A binder for the [ribosomal protein bS18]-alanine N-acetyltransferase of Gammaproteobacteria faces a chemically mixed site. Aromatic and aliphatic side chains lie among charged groups and accessible backbone, so the binder must cover nonpolar surface while supplying partners for the polar atoms it takes out of water. All structures and binding outcomes here are computational predictions, not experimental measurements.

Target sequence: MMKISTLKQSDLATAYLIEKLSHDFPWTERVFYGNQGEKYHNLKISVNNQIIGYAITQCVLDEATLFNIALHPDYQGKGYGRLLLEELIKELIKKGILTLWLEVRESNASALHLYDKLGFHQVTVRKDYYPAKKGREDALVLALTLFSDE

Starting minibinder, 91 residues: MSSNSNGQNGAGVHMRNSEYKAKWVKFRTEHKIEELKEKYAKYGVEKELEGFEEKVKEIDKEEDFDKKQEKFIELFKEVRAFQRELRKKYG

Predicted starting complex, target first:
Amino acid sequence: MMKISTLKQSDLATAYLIEKLSHDFPWTERVFYGNQGEKYHNLKISVNNQIIGYAITQCVLDEATLFNIALHPDYQGKGYGRLLLEELIKELIKKGILTLWLEVRESNASALHLYDKLGFHQVTVRKDYYPAKKGREDALVLALTLFSDE
Amino acid sequence: MSSNSNGQNGAGVHMRNSEYKAKWVKFRTEHKIEELKEKYAKYGVEKELEGFEEKVKEIDKEEDFDKKQEKFIELFKEVRAFQRELRKKYG
Repeated sequence: MMKISTLKQSDLATAYLIEKLSHDFPWTERVFYGNQGEKYHNLKISVNNQIIGYAITQCVLDEATLFNIALHPDYQGKGYGRLLLEELIKELIKKGILTLWLEVRESNASALHLYDKLGFHQVTVRKDYYPAKKGREDALVLALTLFSDE
Repeated sequence: MSSNSNGQNGAGVHMRNSEYKAKWVKFRTEHKIEELKEKYAKYGVEKELEGFEEKVKEIDKEEDFDKKQEKFIELFKEVRAFQRELRKKYG
């Protein structure tokens, strides 16, 4: 049974194991634990009461920035990340957020395809932003308009 | 079949640390300033926008990345307040 809910302090140890498994260059434990609190809207996704992923989002005024989204490797490619992201978008709309921002590796074609289908558009490129196995890699800056204030 | 489009959510979003958080808020602030320059150039607001750019340079001197981020968040709020004034006055 799948459920999406608030990522709580008591969840962080388990969630951090997912961080280490799902990213080539994971956050340190200190950084992972530090991206919690009032400025954040953090969600977990669980299957059969086991955390399988999370989304770490910071809100400033009516803008939100998705800092980190991850799924346990055994649960990737099954639609859970899309469900998590769609629920995040719904909750951000309820909070009055007008724009959701993110940065994504230019090489991550599957993520870029997903964000395009959800309506994200590319705003700019940050050169040599991400570490890679050899050298560095660009980040694409994407935005999703939740409401138009024009 | 659709391994990456049919709900695939490897997502790929991963901001690295406090330095990158400060760089992100700096970027958002600068990008908003540029947006205002482009949209409102014909209304003679260059001095106010240059003032914000000078504040970016001053905040960028902060060595503590958490303090730098907080200062950029406050500057972003100032820029957004100015955006609201411009929108009321000029559309």

The binder meets the target through an N-terminal loop and its first and third helices. Each variant is made from the working design, the best so far, which is initially the starting sequence.

## Variant 1: S5T and Y20F

Computationally, the binder carrying S5T and Y20F binds comparably to the working design. Loop position 5 has no steady contact with either side chain. In helix 1, Phe20 still rests against target Tyr129 but lacks tyrosine's hydrogen bond to target Arg136, suggesting that this bond contributes little. Neither swap is kept.

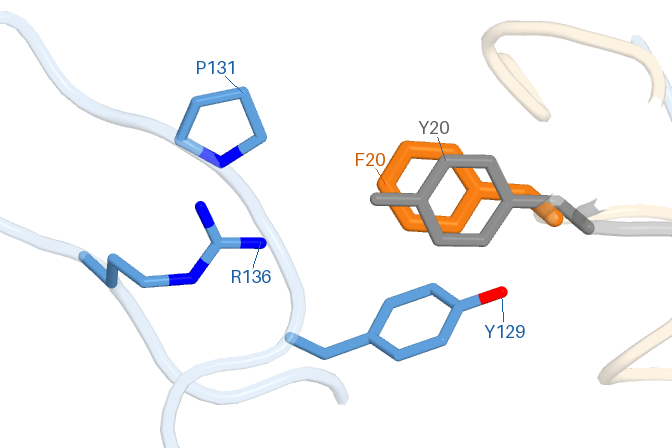
Y20F beside target Tyr129, Pro131 and Arg136, with the old side chain gray, the new one orange and target residues blue. Dashes in these pictures mark polar contacts in a single prediction; the text follows the consensus of the predictions, so the two can differ.

## Variant 2: H14Q and Y20F

Set against the working design, the variant with H14Q and Y20F is indistinguishable in predicted binding. In the loop, Gln14 preserves histidine's hydrogen bonds to target Glu19 and the backbones of Phe25 and Phe67, which may explain the tolerance. Its contact with target Pro26 lapses, Phe20 only grazes target Tyr129, and binder Arg16 loses its backbone hydrogen bond to target Trp27. The pair is set aside.

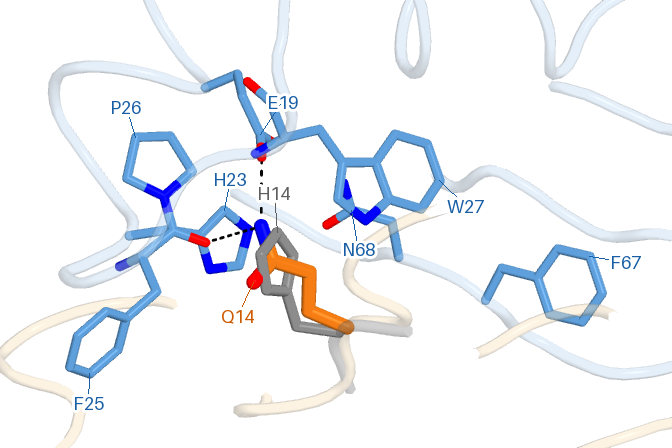
H14Q among target Glu19, His23, Phe25, Pro26 and Trp27.

## Variant 3: Y20R and R87I

Predicted affinity after Y20R and R87I is reduced. Arg20 gives up the hydrogen bond to target Arg136 and instead meets the target's Phe67, forms a salt bridge with its Glu103 and hydrogen-bonds to its Tyr129. In helix 3, Ile87 loses a faint contact with target Asp149. The whole binder also sits differently, so the loss cannot be traced to one contact or swap. Both are dropped.

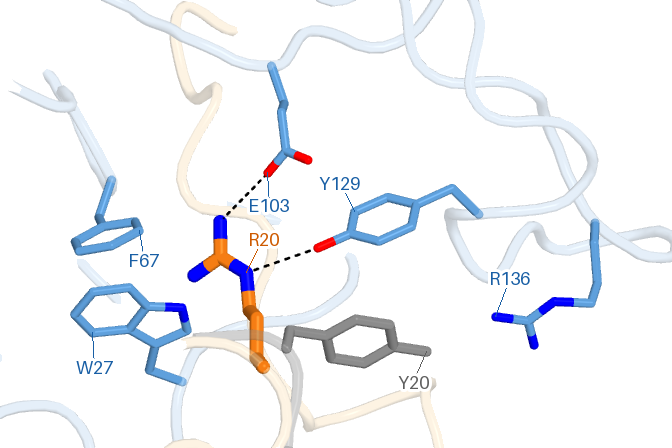
Y20R with target Phe67, Glu103, Tyr129 and Arg136.

## Variant 4: N4F and K21Y

In modelled binding, the variant with N4F and K21Y is severely impaired. Loop residue Asn4 has no steady partner, whereas Lys21 in helix 1 hydrogen-bonds to target Asn35 and Tyr40 and lies against Phe67. The variant cannot be placed reliably on the target. A rigid ring may fit poorly at position 21, but the two effects are not separated, and neither swap is retained.

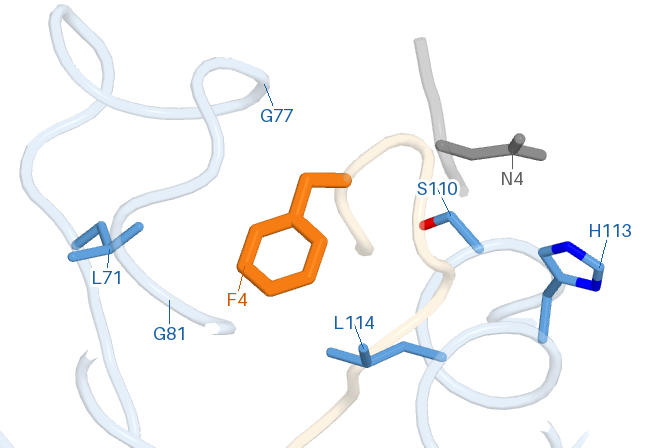
N4F, with the variant laid onto the earlier design's pose, near target Leu71, Ser110, His113 and Leu114.

## Variant 5: Q69K

The Q69K variant is predicted to bind far less tightly than the working design. Gln69, in helix 3, only brushes target Lys39 and Gln58, and the lysine variant yields no dependable bound structure. Repulsion from target Lys39 is plausible, although such light contacts do not by themselves explain so large a loss. Glutamine stays.

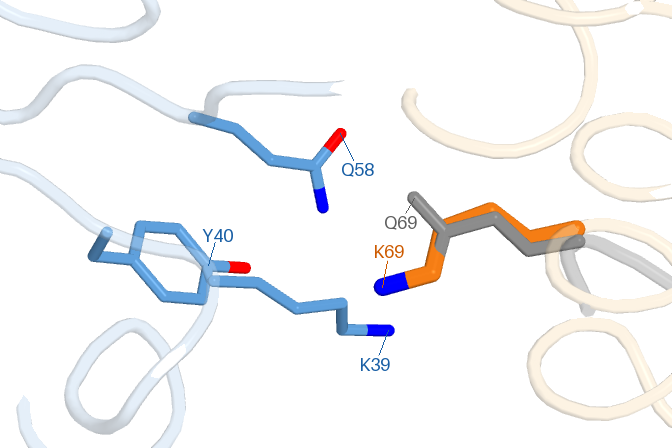
Q69K, with the variant laid onto the earlier design's pose, beside target Lys39, Tyr40 and Gln58.

## Variant 6: A11L

Compared with the working design, the binder carrying A11L shows a gain in predicted affinity. Loop residue Ala11 touches target Ile69 and makes a backbone hydrogen bond to target Tyr115. Leucine keeps both interactions and also reaches target Leu71 and Gly81, probably burying nonpolar surface that a methyl group leaves uncovered. A11L enters the working design.

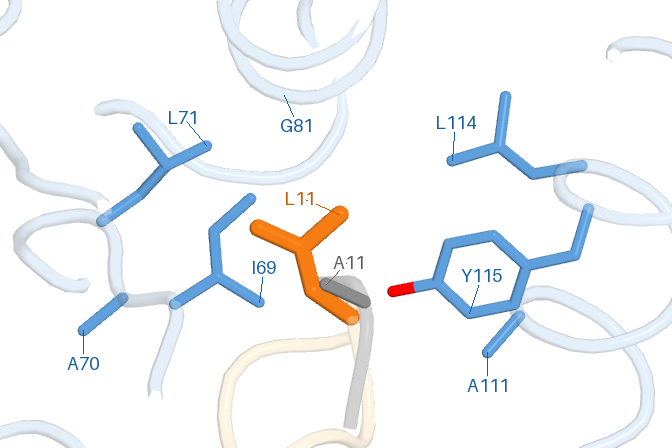
A11L among target Ile69, Leu71, Gly81 and Tyr115.

## Variant 7: Q8D

The binder carrying Q8D is computed to bind comparably to the working design. Loop residue Gln8 lies against target Asp24 and hydrogen-bonds to it, while the shorter, acidic aspartate merely skims target Gln76. The original bond appears dispensable, perhaps because water can replace it. The swap is not adopted.

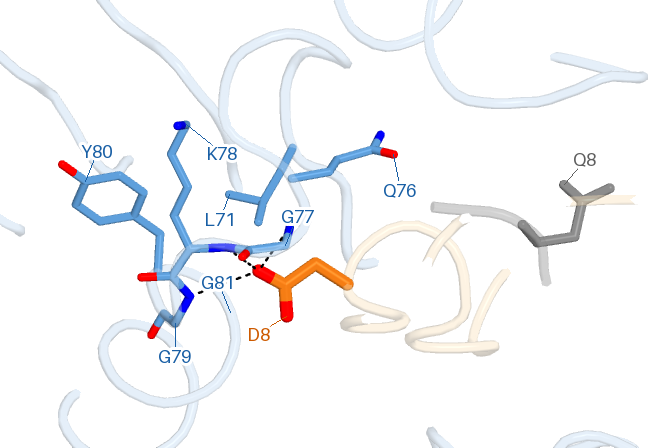
Q8D, with the old binder laid onto the new pose, near target Leu71, Gln76 and Lys78.

## Variant 8: F76W

Against the working design, the predicted binding of the F76W variant is inferior. Phe76, in helix 3, nestles against target Val60, Leu61 and Glu63, but tryptophan retains only the Glu63 contact. Binder Tyr20 also loses a hydrogen bond to the backbone of target Tyr129. The larger ring seems unable to settle on this aliphatic patch, and phenylalanine remains.

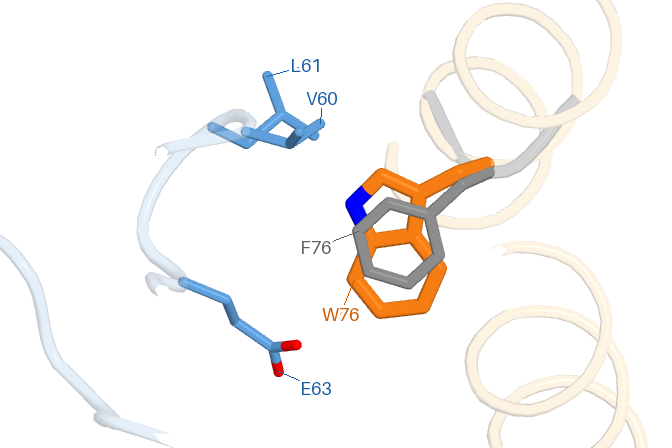
F76W beside target Val60, Leu61 and Glu63.

## Variant 9: M15Y

Expected affinity after M15Y is essentially unchanged. Both residues make backbone hydrogen bonds from the loop to target Trp27 and Phe67 and lean on the latter. Tyrosine adds contacts with target Thr65 and Glu103, and binder Trp24 now meets target Phe67. The shared backbone bonds may matter more than these additions. Methionine is retained.

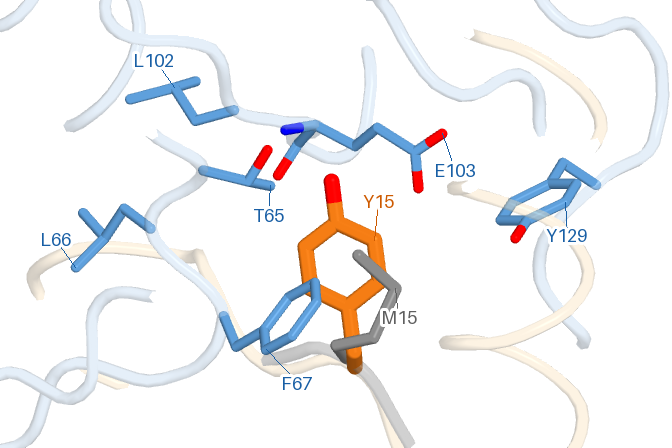
M15Y with target Thr65, Phe67 and Glu103.

## Variant 10: G10I

In computed binding, the G10I variant is about level with the working design. Gly10, in the loop, lightly touches target Gln76, Asn108, Ser110 and Ala111, whereas isoleucine sits against Gln76 alone. A polar partner probably offers little reward for added hydrocarbon, and the swap is left out.

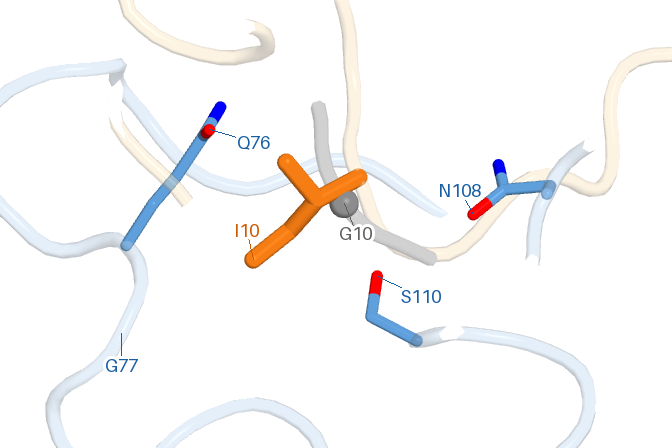
G10I near target Gln76, Asn108 and Ser110.

## Variant 11: R28A

The R28A variant is predicted to bind much more weakly than the working design. Arg28, in helix 1, forms a salt bridge with target Glu63 and lies against target Trp101. Alanine has neither the charge nor the reach for these roles, and no reliable complex emerges. Arginine stays as a likely anchor, though this swap does not distinguish its charge from its packing.

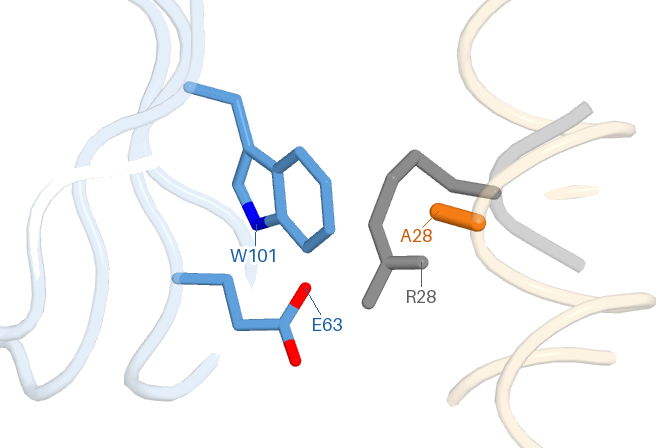
R28A beside target Glu63 and Trp101.

## Variant 12: N4Q

Relative to the working design, the binder carrying N4Q shows no appreciable change in predicted affinity. Asn4 at most grazes target Gln76, and glutamine finds no lasting partner, so little seems at stake in exchanging these amides in the loop. Asparagine is kept.

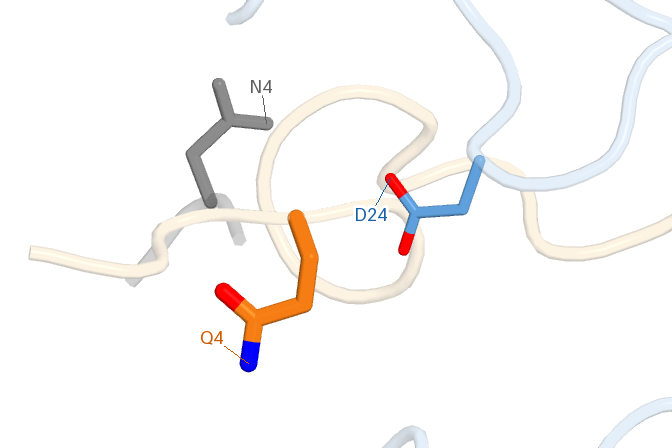
N4Q, with the old binder laid onto the new pose, shown with target Asp24.

## Variant 13: G7Y

Computationally, the G7Y binder performs much like the working design. Loop residue Gly7 has no stable contact, and tyrosine only brushes target Ser22 and Gln76. Binder Gln8 gains a backbone hydrogen bond to target Asn108 without evident benefit. The swap is not carried forward.

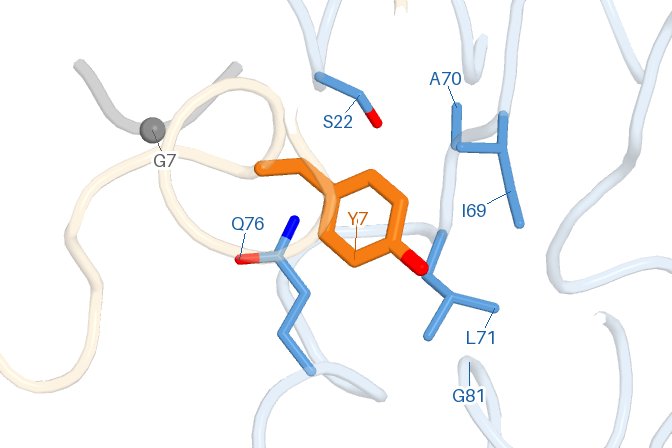
G7Y, with the old binder laid onto the new pose, near target Ser22, Leu71 and Gln76.

## Variant 14: V25Y

Set against the working design, the V25Y variant is far superior in predicted binding. Val25, in helix 1, makes no steady contact. Tyrosine reaches target Gln58, Val60 and Phe67 and hydrogen-bonds to Gln58, while binder Lys21 picks up a hydrogen bond to target Tyr40. A ring tipped with a hydroxyl plausibly suits this spot, where nonpolar surface adjoins an amide. V25Y joins A11L in the working design.

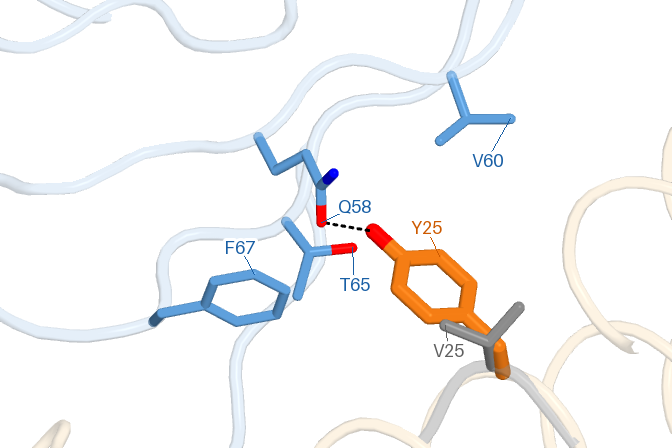
V25Y among target Gln58, Val60, Thr65 and Phe67.

## Variant 15: R16P and K21L

Predicted affinity after R16P and K21L is improved. Loop residue Arg16 touches target Pro131 and makes a backbone hydrogen bond to target Trp27, but lies near the like charge of target Arg136. Proline instead rests on target Tyr130. Leu21 keeps lysine's contact with target Phe67 while giving up hydrogen bonds to target Asn35 and Tyr40.

Elsewhere, binder Met15 and Tyr20 gain contacts with target Glu103 and Tyr130 respectively, binder Ser18 hydrogen-bonds to target Arg30, and binder Val13 leaves target Phe67. Relief of repulsion and a stiffer loop could contribute, but neither swap can be credited alone. Both enter the working design.

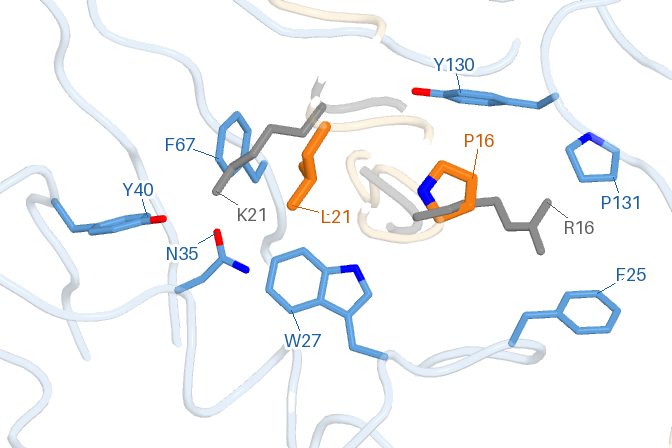
K21L and R16P with target Trp27, Asn35, Tyr40, Phe67, Tyr130 and Pro131.

## Variant 16: S2D

Modelled binding of the S2D variant is effectively unchanged. Neither residue engages the target steadily from this position near the N-terminus, so the new charge presumably stays in solvent. Serine remains.

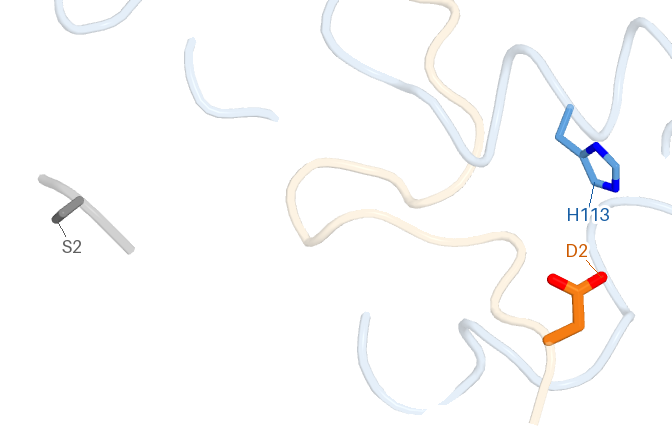
S2D, with the old binder laid onto the new pose, shown with target His113.

## Variant 17: L21M

The L21M variant is expected to bind about as tightly as the working design. From helix 1, methionine keeps the contact with target Phe67 and extends to target Trp27 and Asn35, while binder Met15 loses touch with target Glu103. These changes may offset one another, and leucine stays.

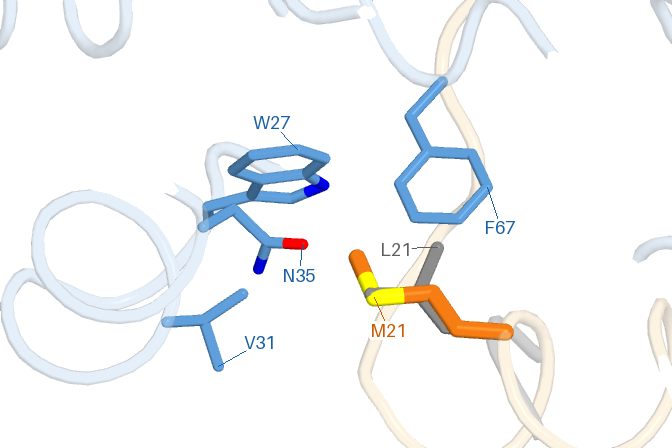
L21M among target Trp27, Val31, Asn35 and Phe67.

## Variant 18: G7M

Compared with the working design, the binder carrying G7M shows no clear change in predicted affinity. In the loop, Gly7 now skims target Ser22, His23 and Asn108, while methionine brushes only Asn108. Like tyrosine, it apparently finds no pocket here, and it is not adopted.

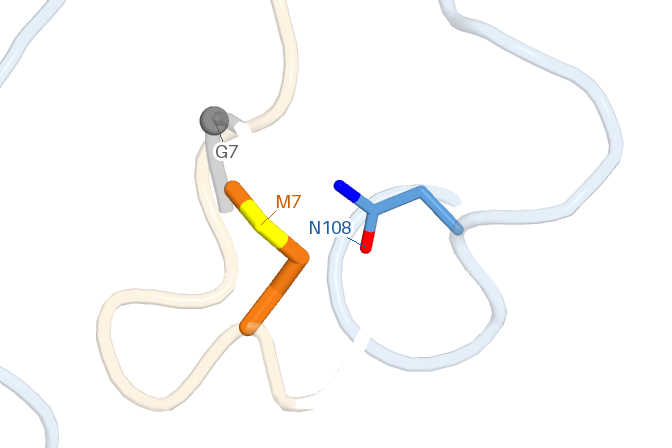
G7M, with the old binder laid onto the new pose, near target Asn108.

## The resulting design

The best design carries A11L, R16P, K21L and V25Y. It is predicted to bind far better than the starting design, and its interface is modelled with confidence.

Final sequence: MSSNSNGQNGLGVHMPNSEYLAKWYKFRTEHKIEELKEKYAKYGVEKELEGFEEKVKEIDKEEDFDKKQEKFIELFKEVRAFQRELRKKYG

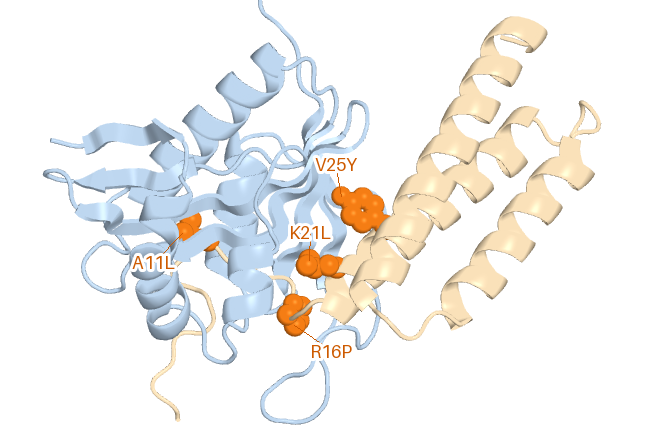
The whole final complex, with the target pale blue, the binder pale orange and the side chains that differ from the start as orange spheres.

The predictions favor a binder loop that pairs its backbone with the target's, through Val13 to target Ile69 and Met15 to target Phe67. Around this pairing, they favor a leucine-sized hydrophobe at position 11 to reach target Leu71, and accept histidine or glutamine at 14 as a partner for target Glu19. Proline at 16 together with leucine or methionine at 21 is preferred to the original basic pair.

In helix 1, the clearest preferences are tyrosine at 25, spanning target Gln58, Val60 and Phe67, and arginine at 28, facing target Glu63 and Trp101. Position 20 accepts tyrosine or phenylalanine. Helix 3 does better with phenylalanine than tryptophan at 76, against target Val60 and Leu61. Binder Trp24 and Phe27 add aromatic packing, and binder Arg80 pairs with target Asp62 and Glu63, though no swap tests these three.

The predictions argue against shortening binder Arg28 to alanine, placing lysine at 69 or enlarging the ring at 76. They also disfavor Y20R with R87I and N4F with K21Y, although only as pairs. The swaps tried at loop positions 2, 7, 8 and 10 change little, so added bulk appears most useful where it can reach and fit uncovered nonpolar surface on the target.